# Tuning an antibody Fv against a polyketide synthase

The target is the putative polyketide synthase PksL from Streptomyces, possibly just one domain of it.

Target sequence: MSGTAQGVTPQEITPEAVENWLVEQIAQRTLLPPATVSVHLCFDEFDIDSADSLVITTALAHWLGFEVDPRALVRYPTIRSLAGHLAGLRRQVTTGGIPVHG

Starting antibody: VH: QVQLVQSGAEVKKPGASVKVSCKASGYTFDYGPLSWVRQAPGQGIEWMGWIDADDDEKNYAQKVQGRVTMTTDRSTSTAYMDLRSLRSDDTAVYYCAREVSMLVFPFGGVVSKFVWGQGTTVTVSS VL: DVVMTQSPLSLPVTLGQPASISCRSSQSLPKRKLRASRNWFQQRPGQSPRRLIYKVSKRASGVPDRFSGSGSGTDFTLKISRVEAEDVGFYYCMQRQGMLRTFGGGTKVEIK

Predicted complex (target, then binder):
């Protein structure tokens, strides 16, 4: 359980925010318009190499505040499914560290 | 290891409906897309559409739009394709297929395998 | 609509000789999109299809190295360097656009 720094309210990160972030990252690296990046494609179907995958997952972990378990990519193999999963984990991490209500 | 097991052959009359099932074995497909295709006798492969079990998002090929319904039941790891108003030119072998992601040891890389069901023969004749 | 044209439709070959199958897309796509979208499938008699090649030139797991893929622009090619008896069957190219998949008409490979 990682805690949230005292005096900083964590910004809520929605499934849609994670989804949009991933769409932008993949669009940038494949040089395609974001609108053409399907959230229903399995990750291995994108033209992204291992170096790009590492950069994206590292940046994602930094933004979310926790490491992304590679097993999540097997169970949640699309942008849509992974975004929902990770936003849920982010909420658990932020609420489990410091209660924010009375 | 991972298999997609489809329901058995069907013989139907024009105007009837058929519902083909596709059950995952050795792996769950709770999340991610599954496609349906068909292959008429002596013909090539025609894509019919896809469904994502995660959110029930789906799209159908134009040729079957309006006659097909694709669904999933995550509790049984089963996908269904229901084709209505059958015509003789719907006679085909119907396949389900999907990408299945797997970890590769020792360092947790991810690869994909594209898995096909064994096929379901649907014969439409008067 | 995208049309995928395979040639030849029938390919009789002698065991041990090379074989080459071509596929042409009716639409040009950006290079990165074409690379990600291009596949070859094999269907042996009485069996379901299986993927041979994806991303233009990557062999799927368990596919012998006598199979290779290449291509650019609207054209892509599957080659078998030395045809074996187990290679008899139908071969299909496929191009994906978004979630839509378009298959070529197929090429029957048979031993003459």
């Amino acid at each position: 359980m990682s805690g949230t720094a005292q005096g900083v309210t964590p910004q809520e990160i929605t499934p849609e925010a994670v989804e949009n972030w991933l769409v932008e990252q993949i669009a940038q690296r494949t040089l395609l318009p974001p609108a053409t990046v399907s959230v229903h494609l399995c990750f291995d179907e994108f033209d992204i190499d291992s170096a790009d995958s590492l950069v994206i997952t590292t940046a994602l972990a930094h933004w979310l505040g926790f490491e992304v378990d590679p097993r999540a990519l097997v169970r949640y193999p699309t942008i849509r499914s992974l975004a929902g999963h990770l936003a849920g984990l982010r909420r658990q991490v932020t609420t489990g560290g410091i209660p924010v209500h009375g | 290891q991972v298999q997609l097991v489809q329901s058995g052959a069907e013989v139907k009359k024009p105007g009837a409906s058929v519902k083909v099932s596709c059950k995952a074995s050795g792996y769950t497909f709770d999340y991610g897309p599954l496609s349906w295709v068909r292959q008429a006798p002596g013909q090539g492969i025609e894509w019919m559409g896809w469904i994502d079990a995660d959110d029930d998002e789906k799209n159908y090929a134009q040729k079957v739009q309006g006659r097909v319904t694709m669904t999933t039941d995550r509790s049984t790891s089963t996908a269904y394709m229901d084709l209505r108003s059958l015509r003789s030119d719907d006679t085909a072998v119907y396949y389900c297929a999907r990408e299945v992601s797997m970890l590769v040891f020792p360092f947790g890389g991810v690869v994909s395998k594209f898995v096909w069901g064994q096929g379901t023969t649907v014969t439409v004749s008067s | 609509d995208v049309v995928m044209t395979q040639s030849p439709l029938s390919l009789p070959v002698t065991l041990g000789q090379p074989a080459s199958i071509s596929c042409r897309s009716s639409q040009s796509l950006p290079k990165r999109k074409l690379r990600a979208s291009r596949n070859w499938f094999q269907q042996r008699p009485g069996q379901s299809p299986r993927r041979l090649i994806y991303k233009v030139s990557k062999r799927a797991s368990g596919v012998p190295d006598r199979f290779s893929g290449s291509g650019s622009g609207t054209d892509f090619t599957l080659k078998i360097s030395r045809v074996e008896a187990e290679d008899v069957g139908f071969y299909y190219c496929m191009q994906r656009q978004g979630m839509l998949r378009t298959f070529g008409g197929g090429t029957k490979v048979e031993i003459k």

Numbering runs sequentially along each chain. Antibody residues carry VH or VL, and all others belong to the target.

The site spans helices and loops. It includes H40, L41 and C42, an acidic stretch with D44, E45 and D47, a nonpolar patch of P70, L73, V74 and P77, and the basic R75 and R80.

Every structure and change in binding here is computed, not measured. Each design modifies the baseline, the best design so far, and its substitutions carry forward only if it does better.

## 1. VH Y27I + VH W50N

In which direction does VH Y27I + VH W50N push predicted binding? Downward.

In the baseline, VH Y27 rests against V74 and VH W50 against H40. Both broad aromatic rings give way to smaller side chains, which plausibly cover less of the target. The new complex cannot be modelled reliably, so this remains an inference.

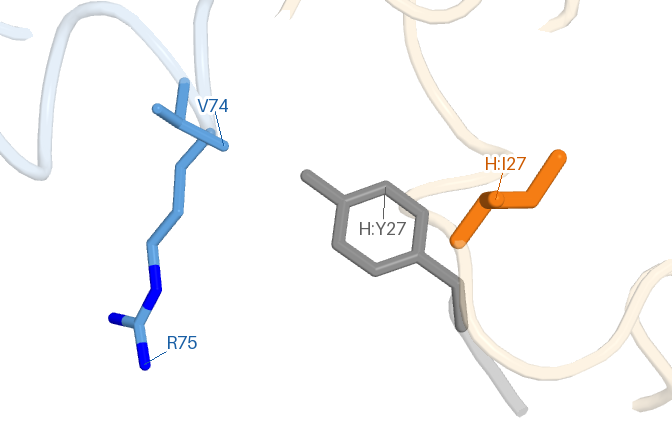
VH Y27I near target V74 and R75, with the old side chain gray, the new one orange and target residues blue. Only one of the repeated predictions is pictured each time, with dashes for its possible hydrogen bonds; the text counts only contacts that most of the models share.

## 2. VH D30T + VL R32K + VL R96S

Does VH D30T + VL R32K + VL R96S favour binding or disfavour it? The prediction strongly disfavours it.

Each original residue forms a salt bridge: VH D30 with R75, VL R32 with D47 and VL R96 with E45. Both arginines also hydrogen-bond to the target backbone. Threonine and serine drop the charge, while lysine keeps it with fewer hydrogen-bonding options. Weaker charge pairing is a likely cause, though no dependable structure emerges to confirm it.

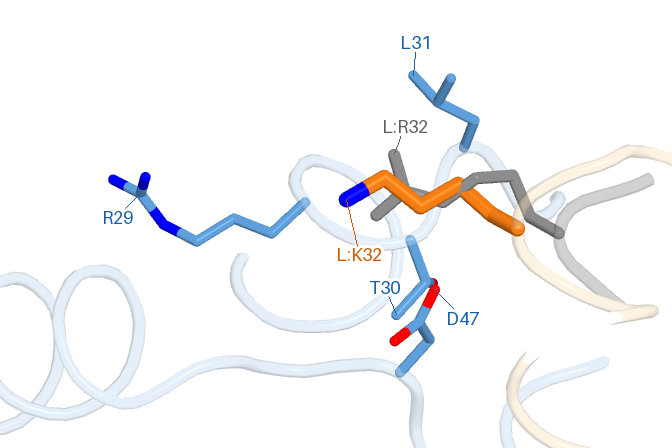
VL R32K with target R29, T30, L31 and D47.

## 3. VH S101L + VL Y54K

Should we expect VH S101L + VL Y54K to bind worse than the baseline? No, it should bind far better.

VH S101 only grazes the nonpolar patch, whereas leucine settles against C42 and P77. In the framework, VL Y54 hardly reaches D44, but lysine forms a salt bridge with it. A like-charge approach between VH E99 and D44 also disappears. Both substitutions suit their surroundings, so neither takes sole credit, and both enter the baseline.

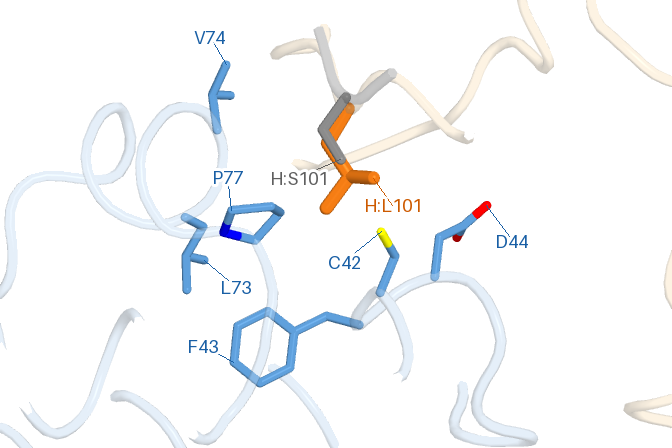
VH S101L among target C42, F43, D44, L73, V74 and P77.

## 4. VH L103I + VL R35A

Does VH L103I + VL R35A strengthen binding? No, predicted binding gets weaker.

VH L103 lies across P70, R71 and V74. Isoleucine, branching closer to the backbone, misses P70, so shape seems to matter even at equal size. Alanine at VL 35 gives up most of arginine's contact with D47. Elsewhere, VH E99 again approaches D44, and VL R96 loses its hydrogen bond to the E45 backbone.

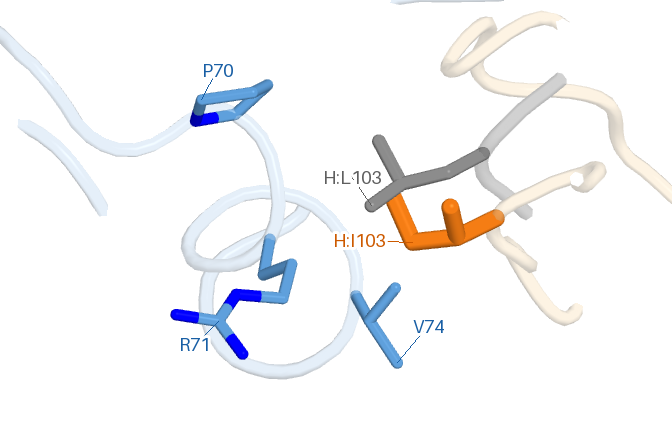
VH L103I beside target P70, R71 and V74.

## 5. VH R98F + VL M99F

Does VH R98F + VL M99F impair binding? Yes, severely, according to the prediction.

VH R98 only skims P77, while VL M99 fits against H40 and L41. A rigid ring may not fit where flexible methionine does, and replacing the arginine could disturb the base of CDR-H3. The modelled placement is too uncertain to tell.

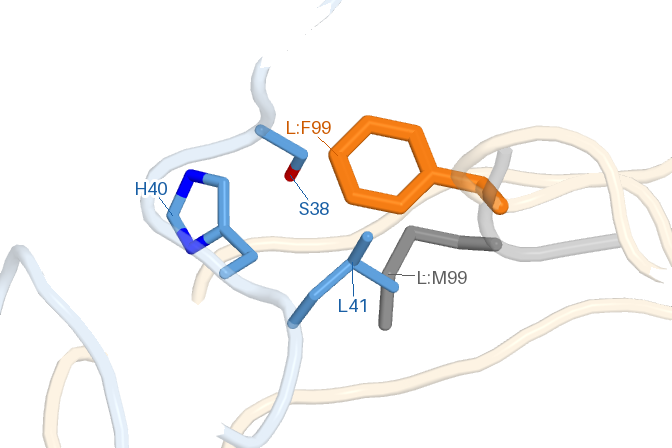
VL M99F near target S38, H40 and L41.

## 6. VH D54S + VH V110I

Does VH D54S + VH V110I leave affinity unchanged? No, predicted affinity increases.

Serine at VH 54 makes less contact with S81 than aspartate does. Isoleucine at VH 110 keeps valine's contact with L73 and adds a little bulk, while VH L101 gains contact with V74. A snugger fit over the nonpolar patch may explain the gain. This design becomes the baseline.

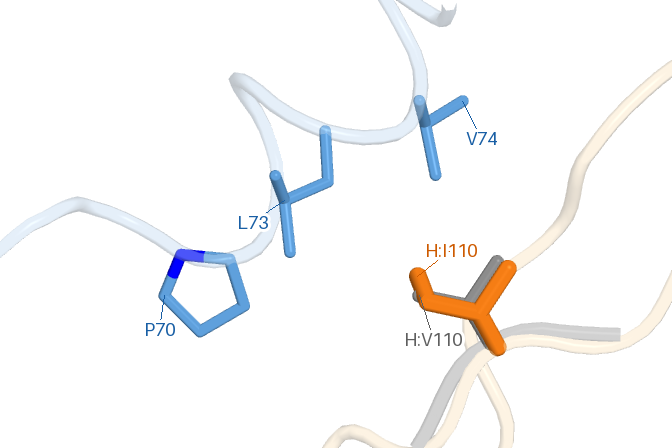
VH V110I beside target P70, L73 and V74.

## 7. VH R98Y + VL R32F

Which way does VH R98Y + VL R32F move predicted binding? Sharply downward.

Tyrosine at VH 98 finds no lasting partner. Phenylalanine at VL 32 meets target L32 and P33, but cannot make arginine's hydrogen bond to the L31 backbone. VL K33 loses contact with L32, and the salt bridge from VL R101 to E45 gives way to one from VL R51. The new nonpolar contacts apparently do not repay this rearrangement.

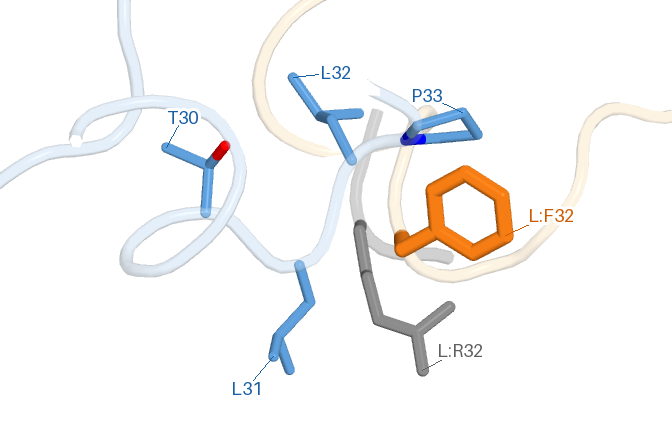
VL R32F with target T30, L31, L32 and P33.

## 8. VH K58T + VH L103F + VL R35H

Is binding favoured or disfavoured by VH K58T + VH L103F + VL R35H? Disfavoured, in the model.

VH 58 has no stable contact before or after. Phenylalanine at VH 103 keeps R71 but loses P70 and V74, and VH L101 also leaves V74. Histidine at VL 35 forfeits the salt bridge to D47. VH D30 and VH Y31 gain contacts around R75, seemingly too little to compensate.

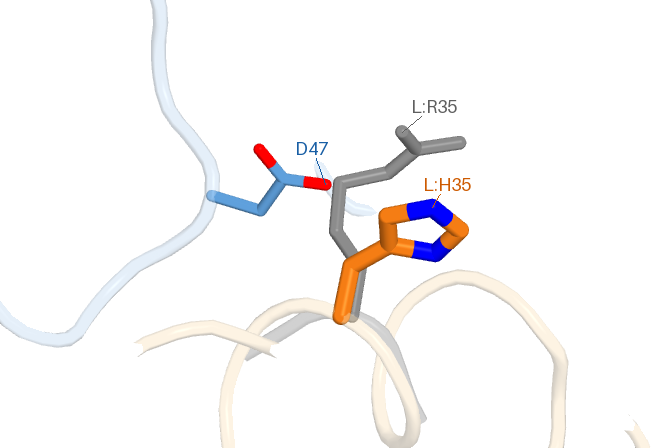
VL R35H beside target D47.

## 9. VH P33L + VL G98L

Would VH P33L + VL G98L be expected to bind worse than the baseline? Yes, far worse.

Leucine at VH 33 touches H40 where proline touches C42. Leucine at VL 98 reaches T36, and VH L103 slips off P70. These shifts hardly explain so large a drop. Proline restricts a backbone and glycine frees it, so altered loop shapes are one possibility.

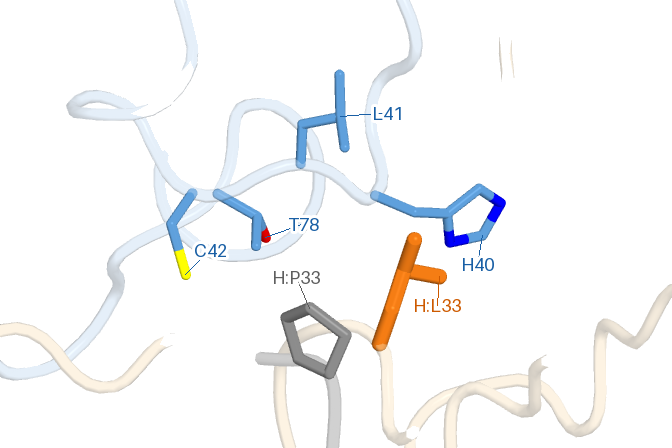
VH P33L near target H40, L41, C42 and T78.

## 10. VH G32R + VH L101Y

Does VH G32R + VH L101Y tighten binding? No, it is predicted to be much weaker.

VH G32 sits just off P77 and T78, and VH L101 nestles against V74 and P77. Two larger side chains near the same target proline could crowd it, but there is no trustworthy structure to check.

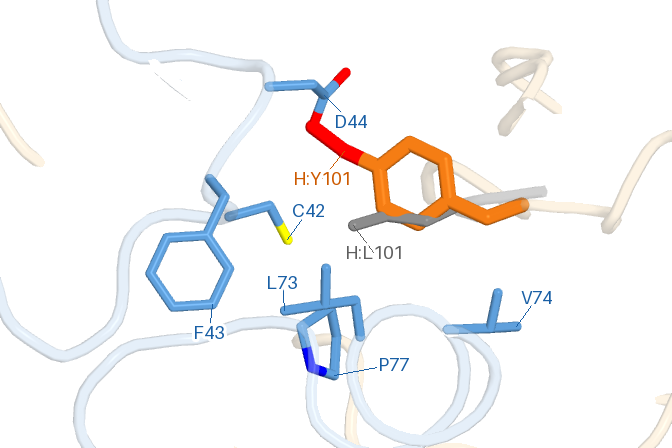
VH L101Y among target C42, F43, D44, L73, V74 and P77.

## 11. VH S54D + VH M102E + VL R35H

Is binding impaired by VH S54D + VH M102E + VL R35H? No, predicted binding improves.

The restored VH D54 lies loosely near R80 and S81, and VH E102 only brushes V74, as methionine does. VL H35 again gives up the D47 salt bridge, which therefore looks dispensable. Elsewhere, VH Y27 gains contact with R75 and VH D55 hydrogen-bonds to H40, while VH P33 leaves C42.

Extra negative charge may suit the target's nearby arginines, though the substituted residues' own contacts do not explain the gain. All three substitutions carry forward.

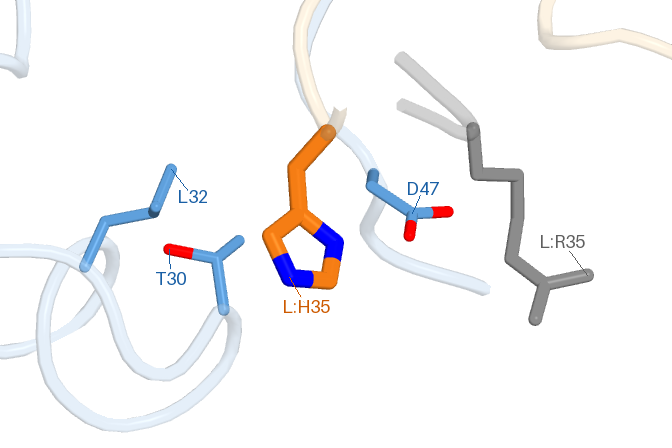
VL R35H with target T30, L32 and D47, the old binder laid onto the new pose.

## 12. VH Y31T + VH G109Q + VL S37R

Does affinity stay intact with VH Y31T + VH G109Q + VL S37R? No, computed affinity drops steeply.

Threonine at VH 31 keeps tyrosine's contacts with Y76 and S81 and adds a hydrogen bond to the R75 backbone. VH Q109 finds no partner, and VL R37 only grazes L32. Meanwhile VH Y27 loses R75, and both VH P33 and VH D55 lose H40. The new bond may cost its neighbours more than it earns.

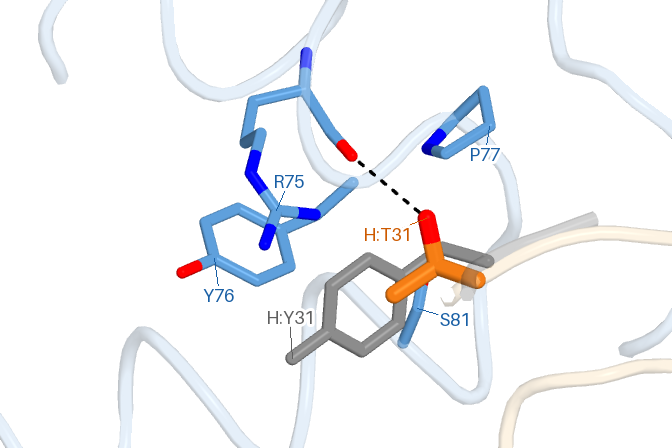
VH Y31T with target R75, Y76, P77 and S81.

## 13. VH I110L + VH S112I

Where does VH I110L + VH S112I send predicted binding? Far downward.

VH I110 rests on L73, and VH S112 hydrogen-bonds to D44. Isoleucine cannot replace serine's hydroxyl and would put a greasy group beside a charge, while leucine changes the shape offered to L73. Either could hurt, and the resulting structure is too uncertain to interpret.

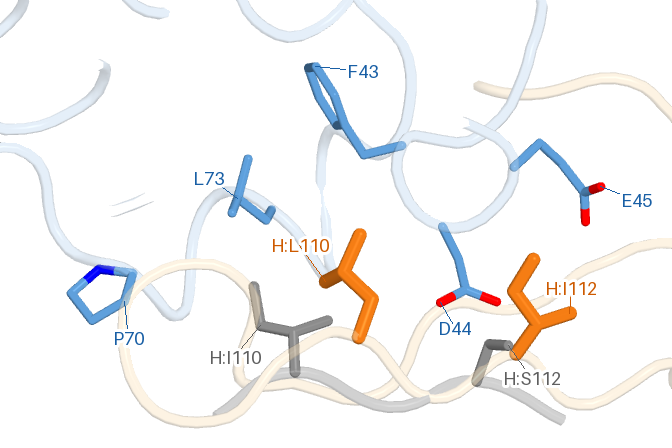
VH I110L + VH S112I near target F43, D44, E45, P70 and L73.

## 14. VH Y31L + VH P33H

Does VH Y31L + VH P33H work for binding or against it? Heavily against it, the model suggests.

Leucine at VH 31 loses tyrosine's hold on Y76 and S81. Histidine at VH 33 trades proline's close contact with H40 for glancing ones, and VH D55 loses its hydrogen bond to H40. CDR-H1 appears to sit less well.

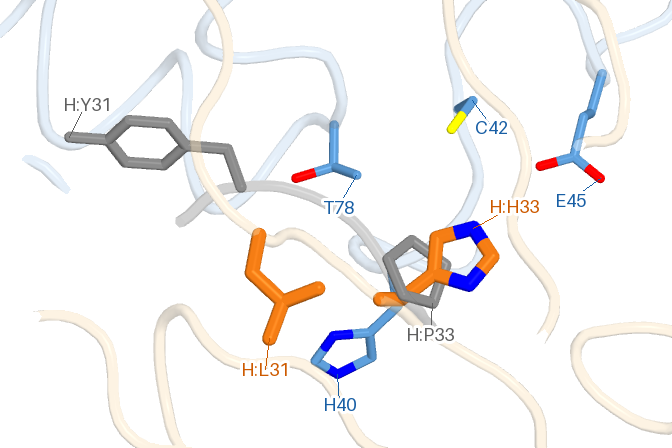
VH Y31L + VH P33H with target H40, C42, E45 and T78, the old binder laid onto the new pose.

## 15. VH Y31T + VH L103F

Should VH Y31T + VH L103F bind worse than the baseline? Yes, worse, by prediction.

VH T31 again bonds to the R75 backbone, with the same neighbouring losses as in design 12. VH F103 again misses P70 and V74. VH D30 gains a salt bridge to R75 and VH P33 reaches C42, but these apparently fall short.

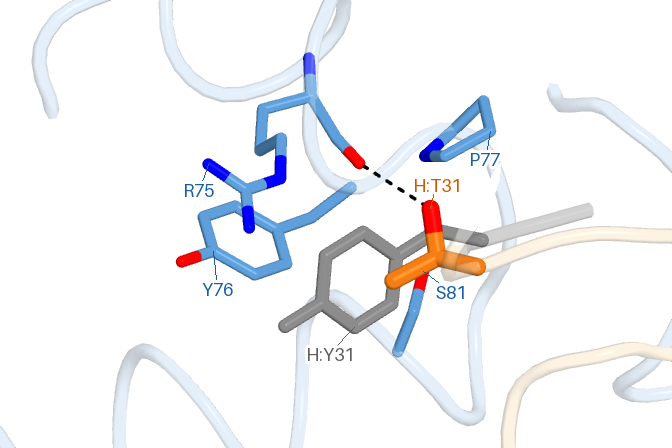
VH Y31T beside target R75, Y76, P77 and S81.

## The resulting antibody

Design 11 is the best overall, with a confidently modelled interface and far better predicted binding than the start. It carries VH S101L + VH M102E + VH V110I + VL R35H + VL Y54K.

Final sequence: VH: QVQLVQSGAEVKKPGASVKVSCKASGYTFDYGPLSWVRQAPGQGIEWMGWIDADDDEKNYAQKVQGRVTMTTDRSTSTAYMDLRSLRSDDTAVYYCAREVLELVFPFGGIVSKFVWGQGTTVTVSS VL: DVVMTQSPLSLPVTLGQPASISCRSSQSLPKRKLHASRNWFQQRPGQSPRRLIKKVSKRASGVPDRFSGSGSGTDFTLKISRVEAEDVGFYYCMQRQGMLRTFGGGTKVEIK

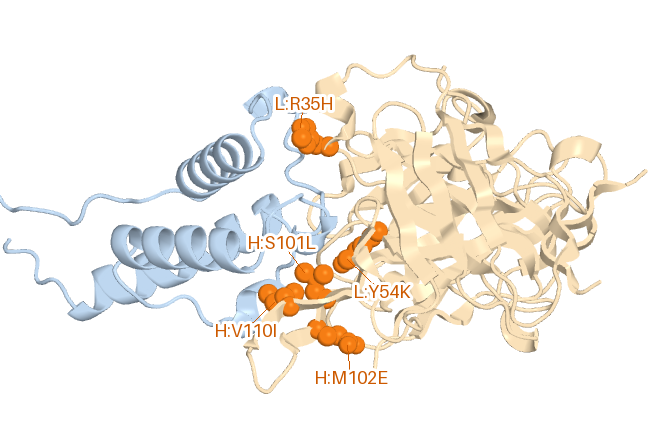
The final complex, with the target pale blue, the binder pale orange and side chains that differ from the start as orange spheres.

## What this target wants

No substitution is tested alone, so these preferences are inferred from combinations.

Over the nonpolar patch, the predictions favour aliphatic side chains: leucine at VH 101 and VH 103, and isoleucine at VH 110. Around D44 and E45, they favour positive charge from VL K54, K55, R96 and R101, plus the hydroxyl of VH S112. A salt bridge from VL 35 to D47 appears optional.

Target H40 is best surrounded by VH P33, VH W50 and VL M99, with hydrogen bonds from VH D52 and VH D55, the latter also pairing with R80. Tyrosines at VH 27 and VH 31 cover R75, Y76 and S81.

The predictions discourage aromatic rings at VH 98, 101 and 103, bulky replacements for loop glycines or VH P33, and the loss of polar partners for D44 and E45. They also warn against any new contact that comes at the expense of its neighbours.